# Side-chain changes in a minibinder against a LysR family regulator

The target is a LysR family transcriptional regulator from Bacillota, possibly a single domain of it: MELRQLSYFTTIVNEGNISQAAKKLNISQPPLSHQMKLLEAELGVTLFERGSRHIRLTPAGKTFYDRALAILDLSQTARTELTAQKQEIQGVVRLGIISSAVDL

The starting design is a minibinder of 65 residues: QITLPDGSKYFEFDLNMNWTGGSPKDFFRAIFRQARREANNSDYSSKDKRAIYRTLDEMDEIVDQ

The two are predicted to dock like this:
């Protein structure tokens, strides 16, 4: 299991389709799809629901997305600790976002 | 969740943060990653989750500029 595969997986989920994820990752769609099949085979689970127009996660996919985000965050935290003085910040942030209905 | 008059939606998250130091950009990236985790674990529809993820991706792009 590679960090690149986790980055690919989370990007597909965030974009909602494989074509847009491939464009964002600056790779073609066939190798992206191939890496997702390899990841599912290694994990022994199906991460994406079949037949959906948009990307939809299986229950295993939801669990793995949460874990993939945590692993990627820890990887970045490890790098940050090497380049800055360690500080532990704990608290609650209230984030509000507005999502426009974009069509056409 | 609140739907605004123009049809856009407002989503609000209370994010429990445990973050080890870094640049301001790294702090915002950690916030947006935690928001994705909260959305993933929510009862929001798949459509609403995709809207949240897309908005957070745009915010990440702004932070990277």
């Amino acid at each position: 299991m590679e960090l690149r595969q986790l980055s690919y997986f989370t990007t597909i989920v965030n974009e909602g389709n494989i074509s847009q994820a491939a464009k964002k990752l600056n790779i073609s769609q066939p190798p992206l799809s191939h890496q997702m099949k390899l990841l599912e085979a290694e994990l022994g689970v199906t991460l994406f629901e079949r037949g959906s127009r948009h990307i939809r996660l299986t229950p295993a996919g939801k669990t793995f997305y949460d874990r993939a985000l945590a692993i990627l965050d820890l990887s970045q935290t490890a790098r940050t600790e090497l380049t800055a003085q360690k500080q532990e910040i704990q608290g609650v942030v209230r984030l509000g976002i507005i999502s426009s209905a974009v069509d056409l | 969740q609140i739907t605004l008059p123009d049809g856009s939606k407002y989503f609000e998250f209370d994010l429990n943060m445990n973050w080890t130091g870094g640049s301001p950009k790294d702090f915002f990236r950690a916030i947006f990653r935690q928001a994705r985790r909260e959305a993933n674990n929510s009862d929001y529809s798949s459509k609403d989750k995709r809207a949240i993820y897309r908005t957070l991706d745009e915010m990440d792009e702004i932070v990277d500029q």

The site on the target combines a strand, running from E88 to S99, with a helical surface that includes N14, E15, K24, K62, Y65, D66 and L69. All structures and binding outcomes here are computed predictions, and none is an experimental measurement. Each step alters the best design so far, called the incumbent.

## The binder's helices and second strand

Step 1 makes T55->I in the second helix of the starting design, which has no reliable placement on the target. Predicted binding is essentially unchanged. The placement stays uncertain, and the starting design remains the incumbent.

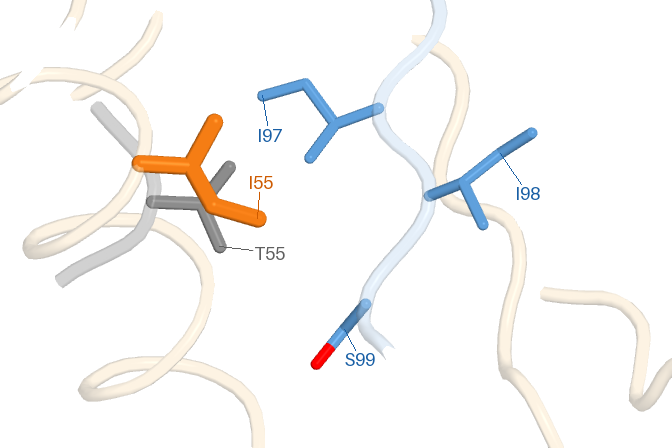
T55->I is shown with target I97, I98 and S99, with the old side chain in gray, the new one in orange and target residues in blue. In every panel, a dashed line is a polar contact in that particular model; some don't hold up in repeat predictions, and the text doesn't count them.

Step 2 combines W19->L in the second strand, R33->N in the first helix and D57->S in the second helix, all without dependable prior contacts. Predicted binding is greatly improved, and this design becomes the incumbent. L19 pairs its backbone with target I89, N33 hydrogen-bonds to target D73, and S57 to target E15 and K24. Removing a negative charge near E15 may help, but no single change can be credited.

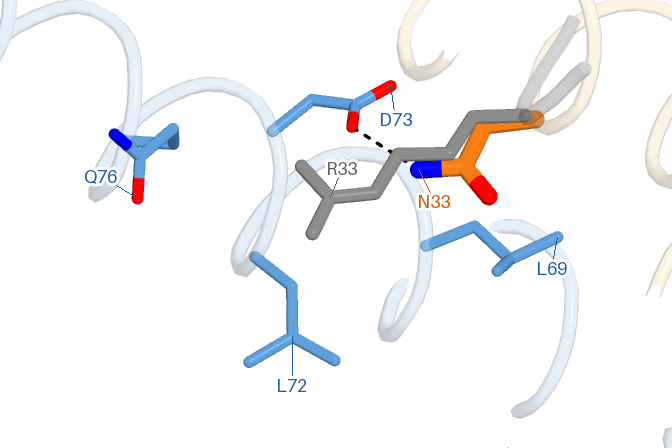
R33->N is shown with target L69, L72, D73 and Q76.

Step 3 makes K9->Y, where the lysine's backbone pairs with target S99. The variant comes out far behind in the prediction and is dropped. Y9 now pairs with target I97, and binder F11 moves from target I97 to L95. The strand has slipped by two residues, perhaps because the aromatic ring favors lying against I97 and S99.

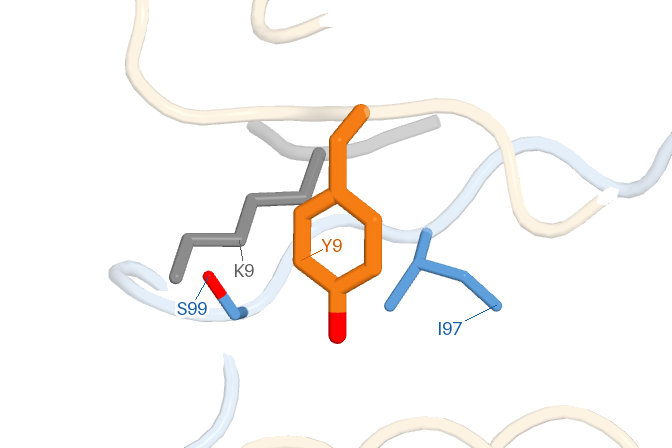
K9->Y is shown with target I97 and S99, with the old binder laid onto the new pose.

Step 4 pairs N41->K with E61->D, at helix positions that only graze target D66 and K24, respectively. The predicted effect is positive, and both are carried forward. D61 forms a salt bridge with K24, while K41 still makes little contact and binder R29 loses its bridge to target D73. The new charge pair is a plausible cause, though it is not tested alone.

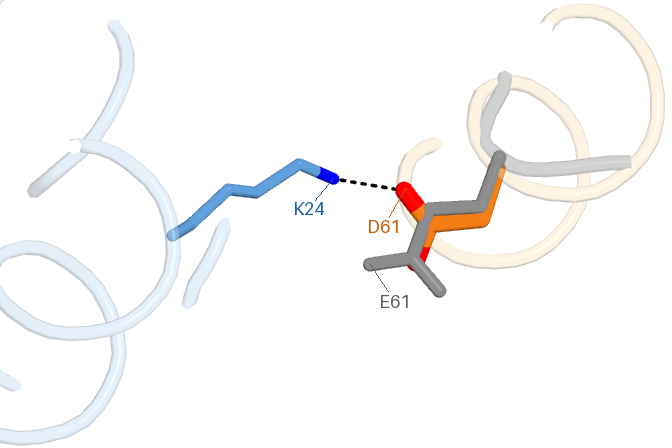
E61->D is shown with target K24.

Step 5, S57->H, replaces the serine that hydrogen-bonds to target E15 and K24. Predicted binding is sharply reduced, so serine stays. The histidine rests against target N14, E15 and K24 and still bonds to E15, but the bonds to K24 disappear, as does that between binder R36 and N14. The ring is probably too bulky for this polar cluster.

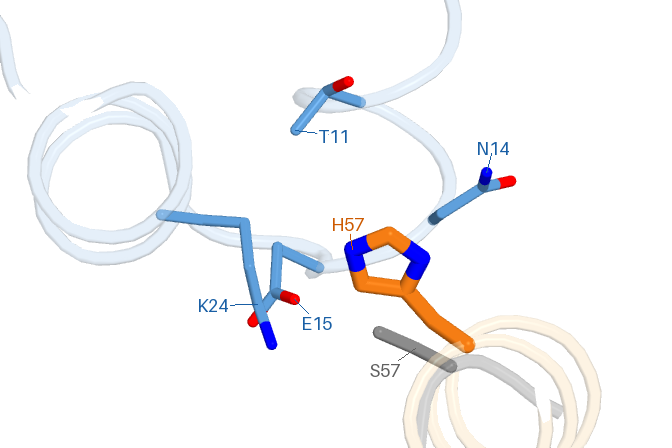
S57->H is shown with target T11, N14, E15 and K24.

## The strand pairing and the helical surface

Step 6 introduces F11->N, L15->K and F32->Y. Binder F11 and L15 pair with the target strand and cover I97 and L95, respectively, while F32 brushes L95. The predicted effect is strongly negative, and the set is discarded. The binder no longer has a reliable placement, plausibly because polar side chains now face a hydrophobic surface, though the three changes cannot be separated.

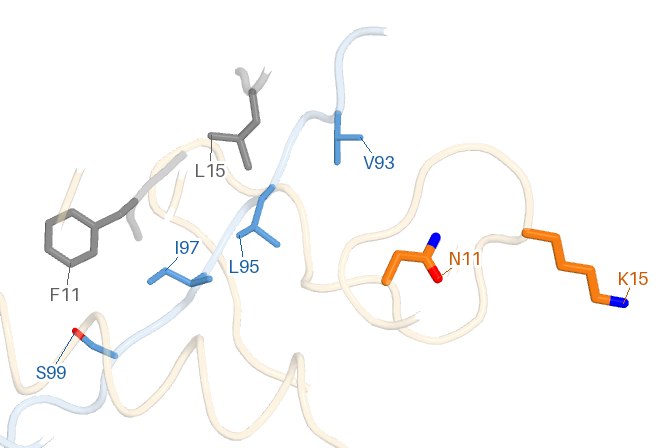
L15->K and F11->N are shown with target V93, L95, I97 and S99, with the variant laid onto the earlier pose.

Step 7 makes I31->V, S46->E and R50->Y. Beforehand, I31 touches target V93, S46 grazes target R56, and R50 meets target H54 and the backbone of L104. The variant comes out ahead in the prediction and becomes the incumbent. V31 keeps its contact, and E46 forms a salt bridge with target K62. Y50 lies against target V13, I55 and R56 and hydrogen-bonds to the L57 backbone. Either the charge pair or the broad aromatic contact could account for the gain.

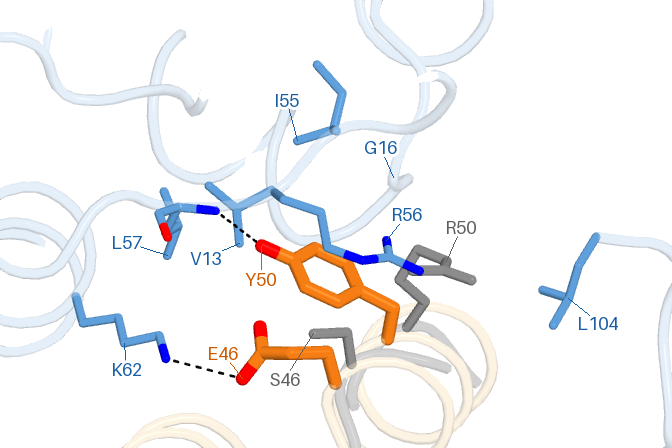
R50->Y and S46->E are shown with target V13, I55, R56, L57, K62 and L104.

Step 8 combines G7->L, F13->N and D61->E. G7 lightly meets target A101, F13 pairs with target L95 and covers I97, and D61 bridges to target K24. Predicted binding is greatly reduced, and the incumbent stands. The binder shifts, L7 and N13 have no stable partners, and binder K9 loses its pairing with target S99. Because E61 retains the salt bridge, the strand changes are the likelier cause.

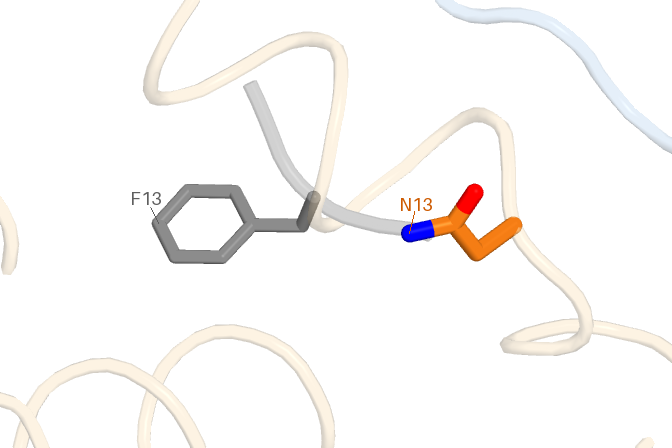
F13->N is shown with the old binder laid onto the new pose and no target residue near enough to draw.

Step 9 makes N40->D, where the asparagine hydrogen-bonds to the backbone of target K62 and touches Y65. The variant comes out behind in the prediction and is not kept. D40 touches both residues but lacks the bond and sits near target D66. Exchanging a hydrogen-bond donor for a repelling charge probably explains the loss.

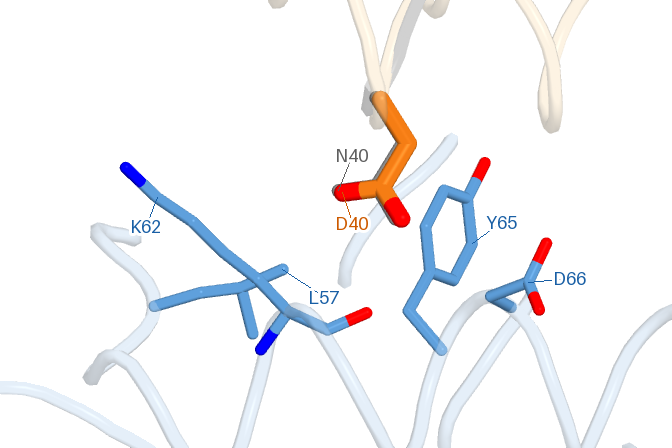
N40->D is shown with target L57, K62, Y65 and D66.

Step 10, D14->E, lengthens an acid that forms a salt bridge with target R94. The predicted effect is about neutral, and D14 stays. E14 lies against target V92 instead, and binder E12 also loses its bridge to R94, suggesting that these charge pairs contribute little overall.

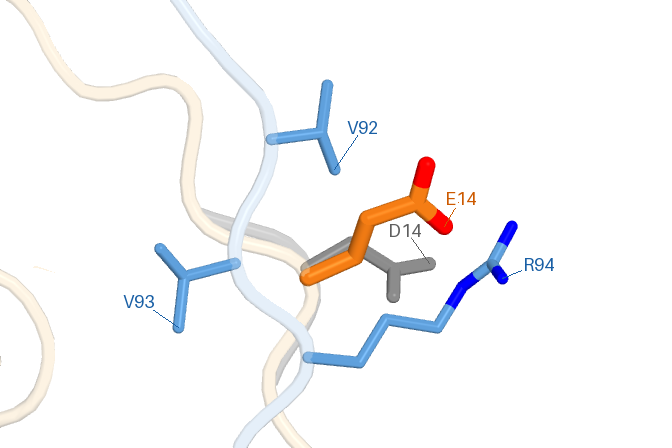
D14->E is shown with target V92, V93 and R94.

Step 11 joins S8->T with R37->H. S8 touches target S100, while R37 bridges to target D66 and leans on L69, close to the positive R67. The pair falls far behind in the prediction and is dropped. T8 meets target I98, which binder L4 no longer touches, and H37 holds D66 by a hydrogen bond. Losing arginine's charge and reach may matter, but so may the disturbance along the strand.

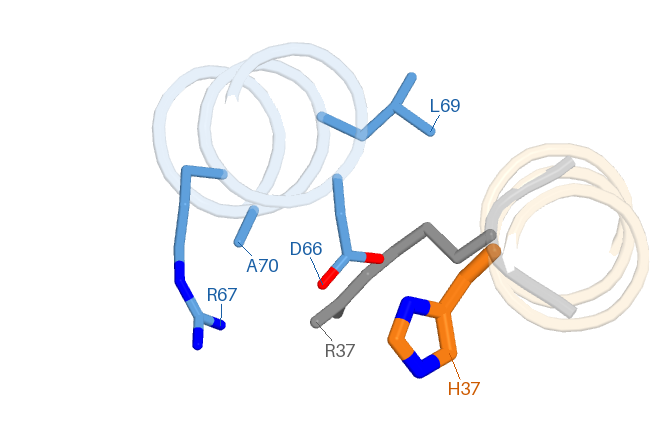
R37->H is shown with target D66, R67, L69 and A70.

## Side chains along the strand and neighboring helices

Step 12 makes M17->I and Y53->F. M17 pairs with target G91 and touches V93, while Y53 sits against target V13, N14 and Y65. Predicted binding is about the same, so neither is adopted. Both replacements preserve these contacts, which suggests that hydrophobic bulk matters more here than methionine's shape or tyrosine's hydroxyl.

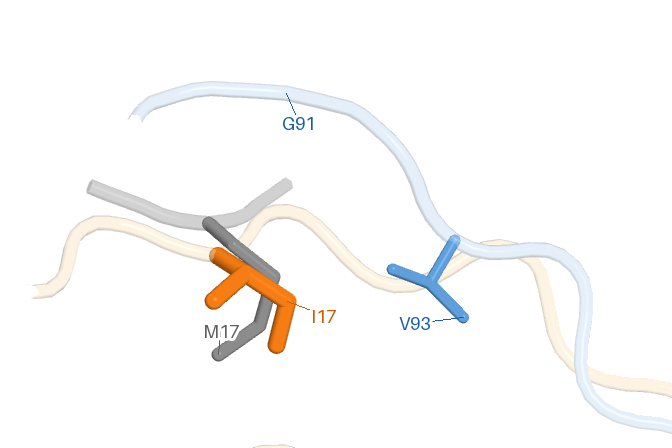
M17->I is shown with target G91 and V93.

Step 13, Y10->V, removes a ring lying over target G96. Predicted binding is effectively unchanged, and Y10 remains. The valine only skims target I97 and I98, while binder F13 gains contact with target L95 and some contacts elsewhere lapse. The ring appears dispensable.

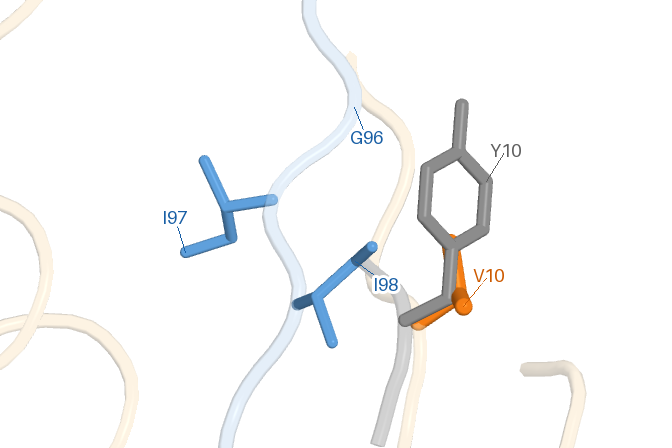
Y10->V is shown with target G96, I97 and I98.

Step 14 introduces L15->Y, T20->I and R29->W. L15 pairs with target V93 and covers L95, T20 hydrogen-bonds to target E81 and touches K86, and R29 grazes target Q76. The predicted effect is large and negative, and none is kept. No dependable placement remains, so contacts cannot explain the result. Crowding at position 15 or loss of the threonine hydroxyl may contribute.

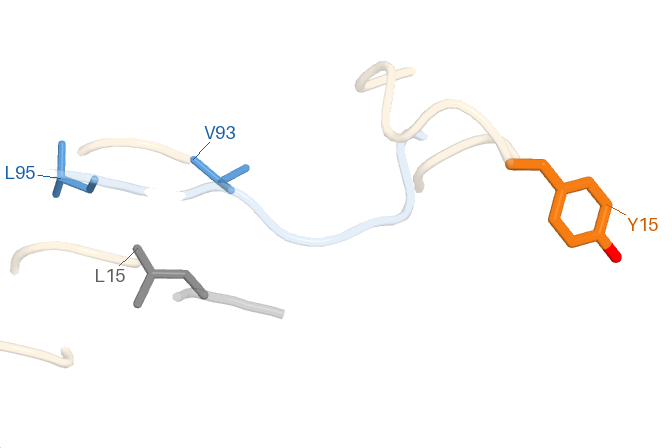
L15->Y is shown with target V93 and L95, with the variant laid onto the earlier pose.

## Charged positions on the strand and second helix

Step 15 combines K9->L, at the backbone pairing with target S99, and E12->Y, at a salt bridge to target R94. Predicted binding is reduced, and the incumbent is retained. L9 preserves the pairing, and Y12 hydrogen-bonds to R94. The lost charge pair is a doubtful explanation, since step 10 loses it without evident cost, and the contacts leave the cause unresolved.

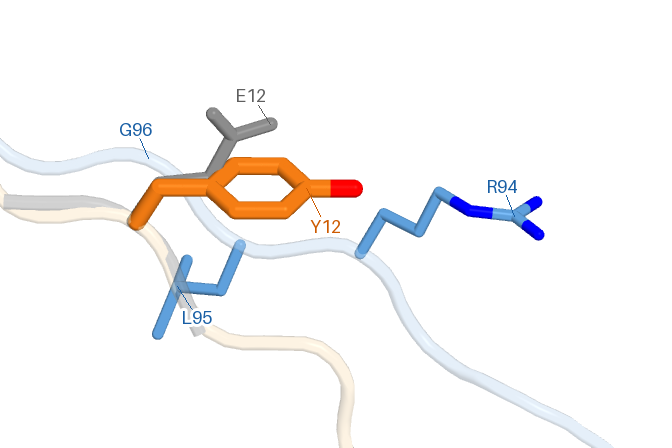
E12->Y is shown with target R94, L95 and G96.

Step 16 makes E58->R, replacing a glutamate with no consistent target contact. The variant comes out ahead in the prediction and becomes the incumbent. R58 forms a salt bridge with target E15, while binder S57 gains a bond to the backbone of target N14 and loses one to K24. Attraction to E15 apparently outweighs the arginine's closeness to the positive K24.

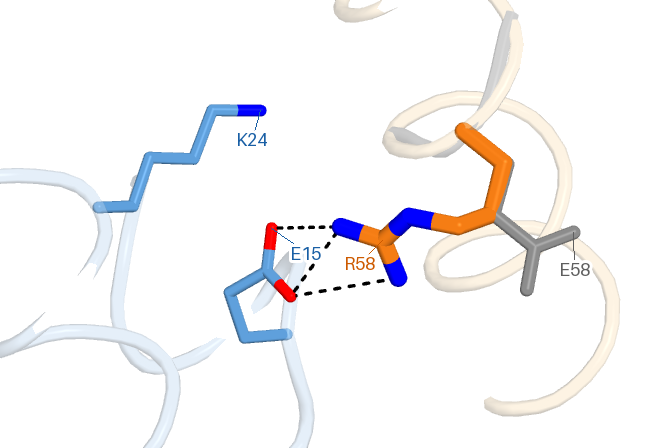
E58->R is shown with target E15 and K24.

## The whole interface

The best design overall carries W19->L, I31->V, R33->N, N41->K, S46->E, R50->Y, D57->S, E58->R and E61->D, and its predicted binding is greatly improved over the start.

Its sequence is: QITLPDGSKYFEFDLNMNLTGGSPKDFFRAVFNQARREANKSDYSEKDKYAIYRTLSRMDDIVDQ

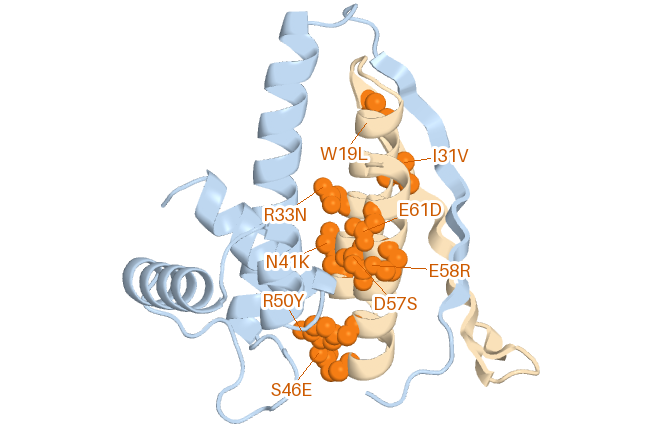
The final complex is shown with the target in pale blue, the binder in pale orange and side chains that differ from the start as orange spheres.

The predictions favor a binder strand, spanning positions 9 to 19, whose backbone pairs with the target from S99 to I89. Hydrophobic side chains at binder positions 11, 13, 15 and 17 cover target I97, L95 and V93, aided by both binder helices. Binder positions 10, 14, 17 and 53 tolerate the alternatives tried.

Against the helical surface, the predictions favor complementary charges: binder R37 and K41 at target D66, E46 at target K62, R58 at target E15, and D61 at target K24. They also favor a neutral hydrogen-bond donor at binder position 40, a small polar residue at 57, and aromatic rings at 50 and 53. Of these, only positions 40, 57 and 58 are tested by single changes.

The predictions argue against tyrosine at binder position 9, an acid at 40 and a bulky ring at 57. On the less direct evidence of combined changes, they also discourage replacing binder R37 or putting polar side chains at positions 11, 13 and 15.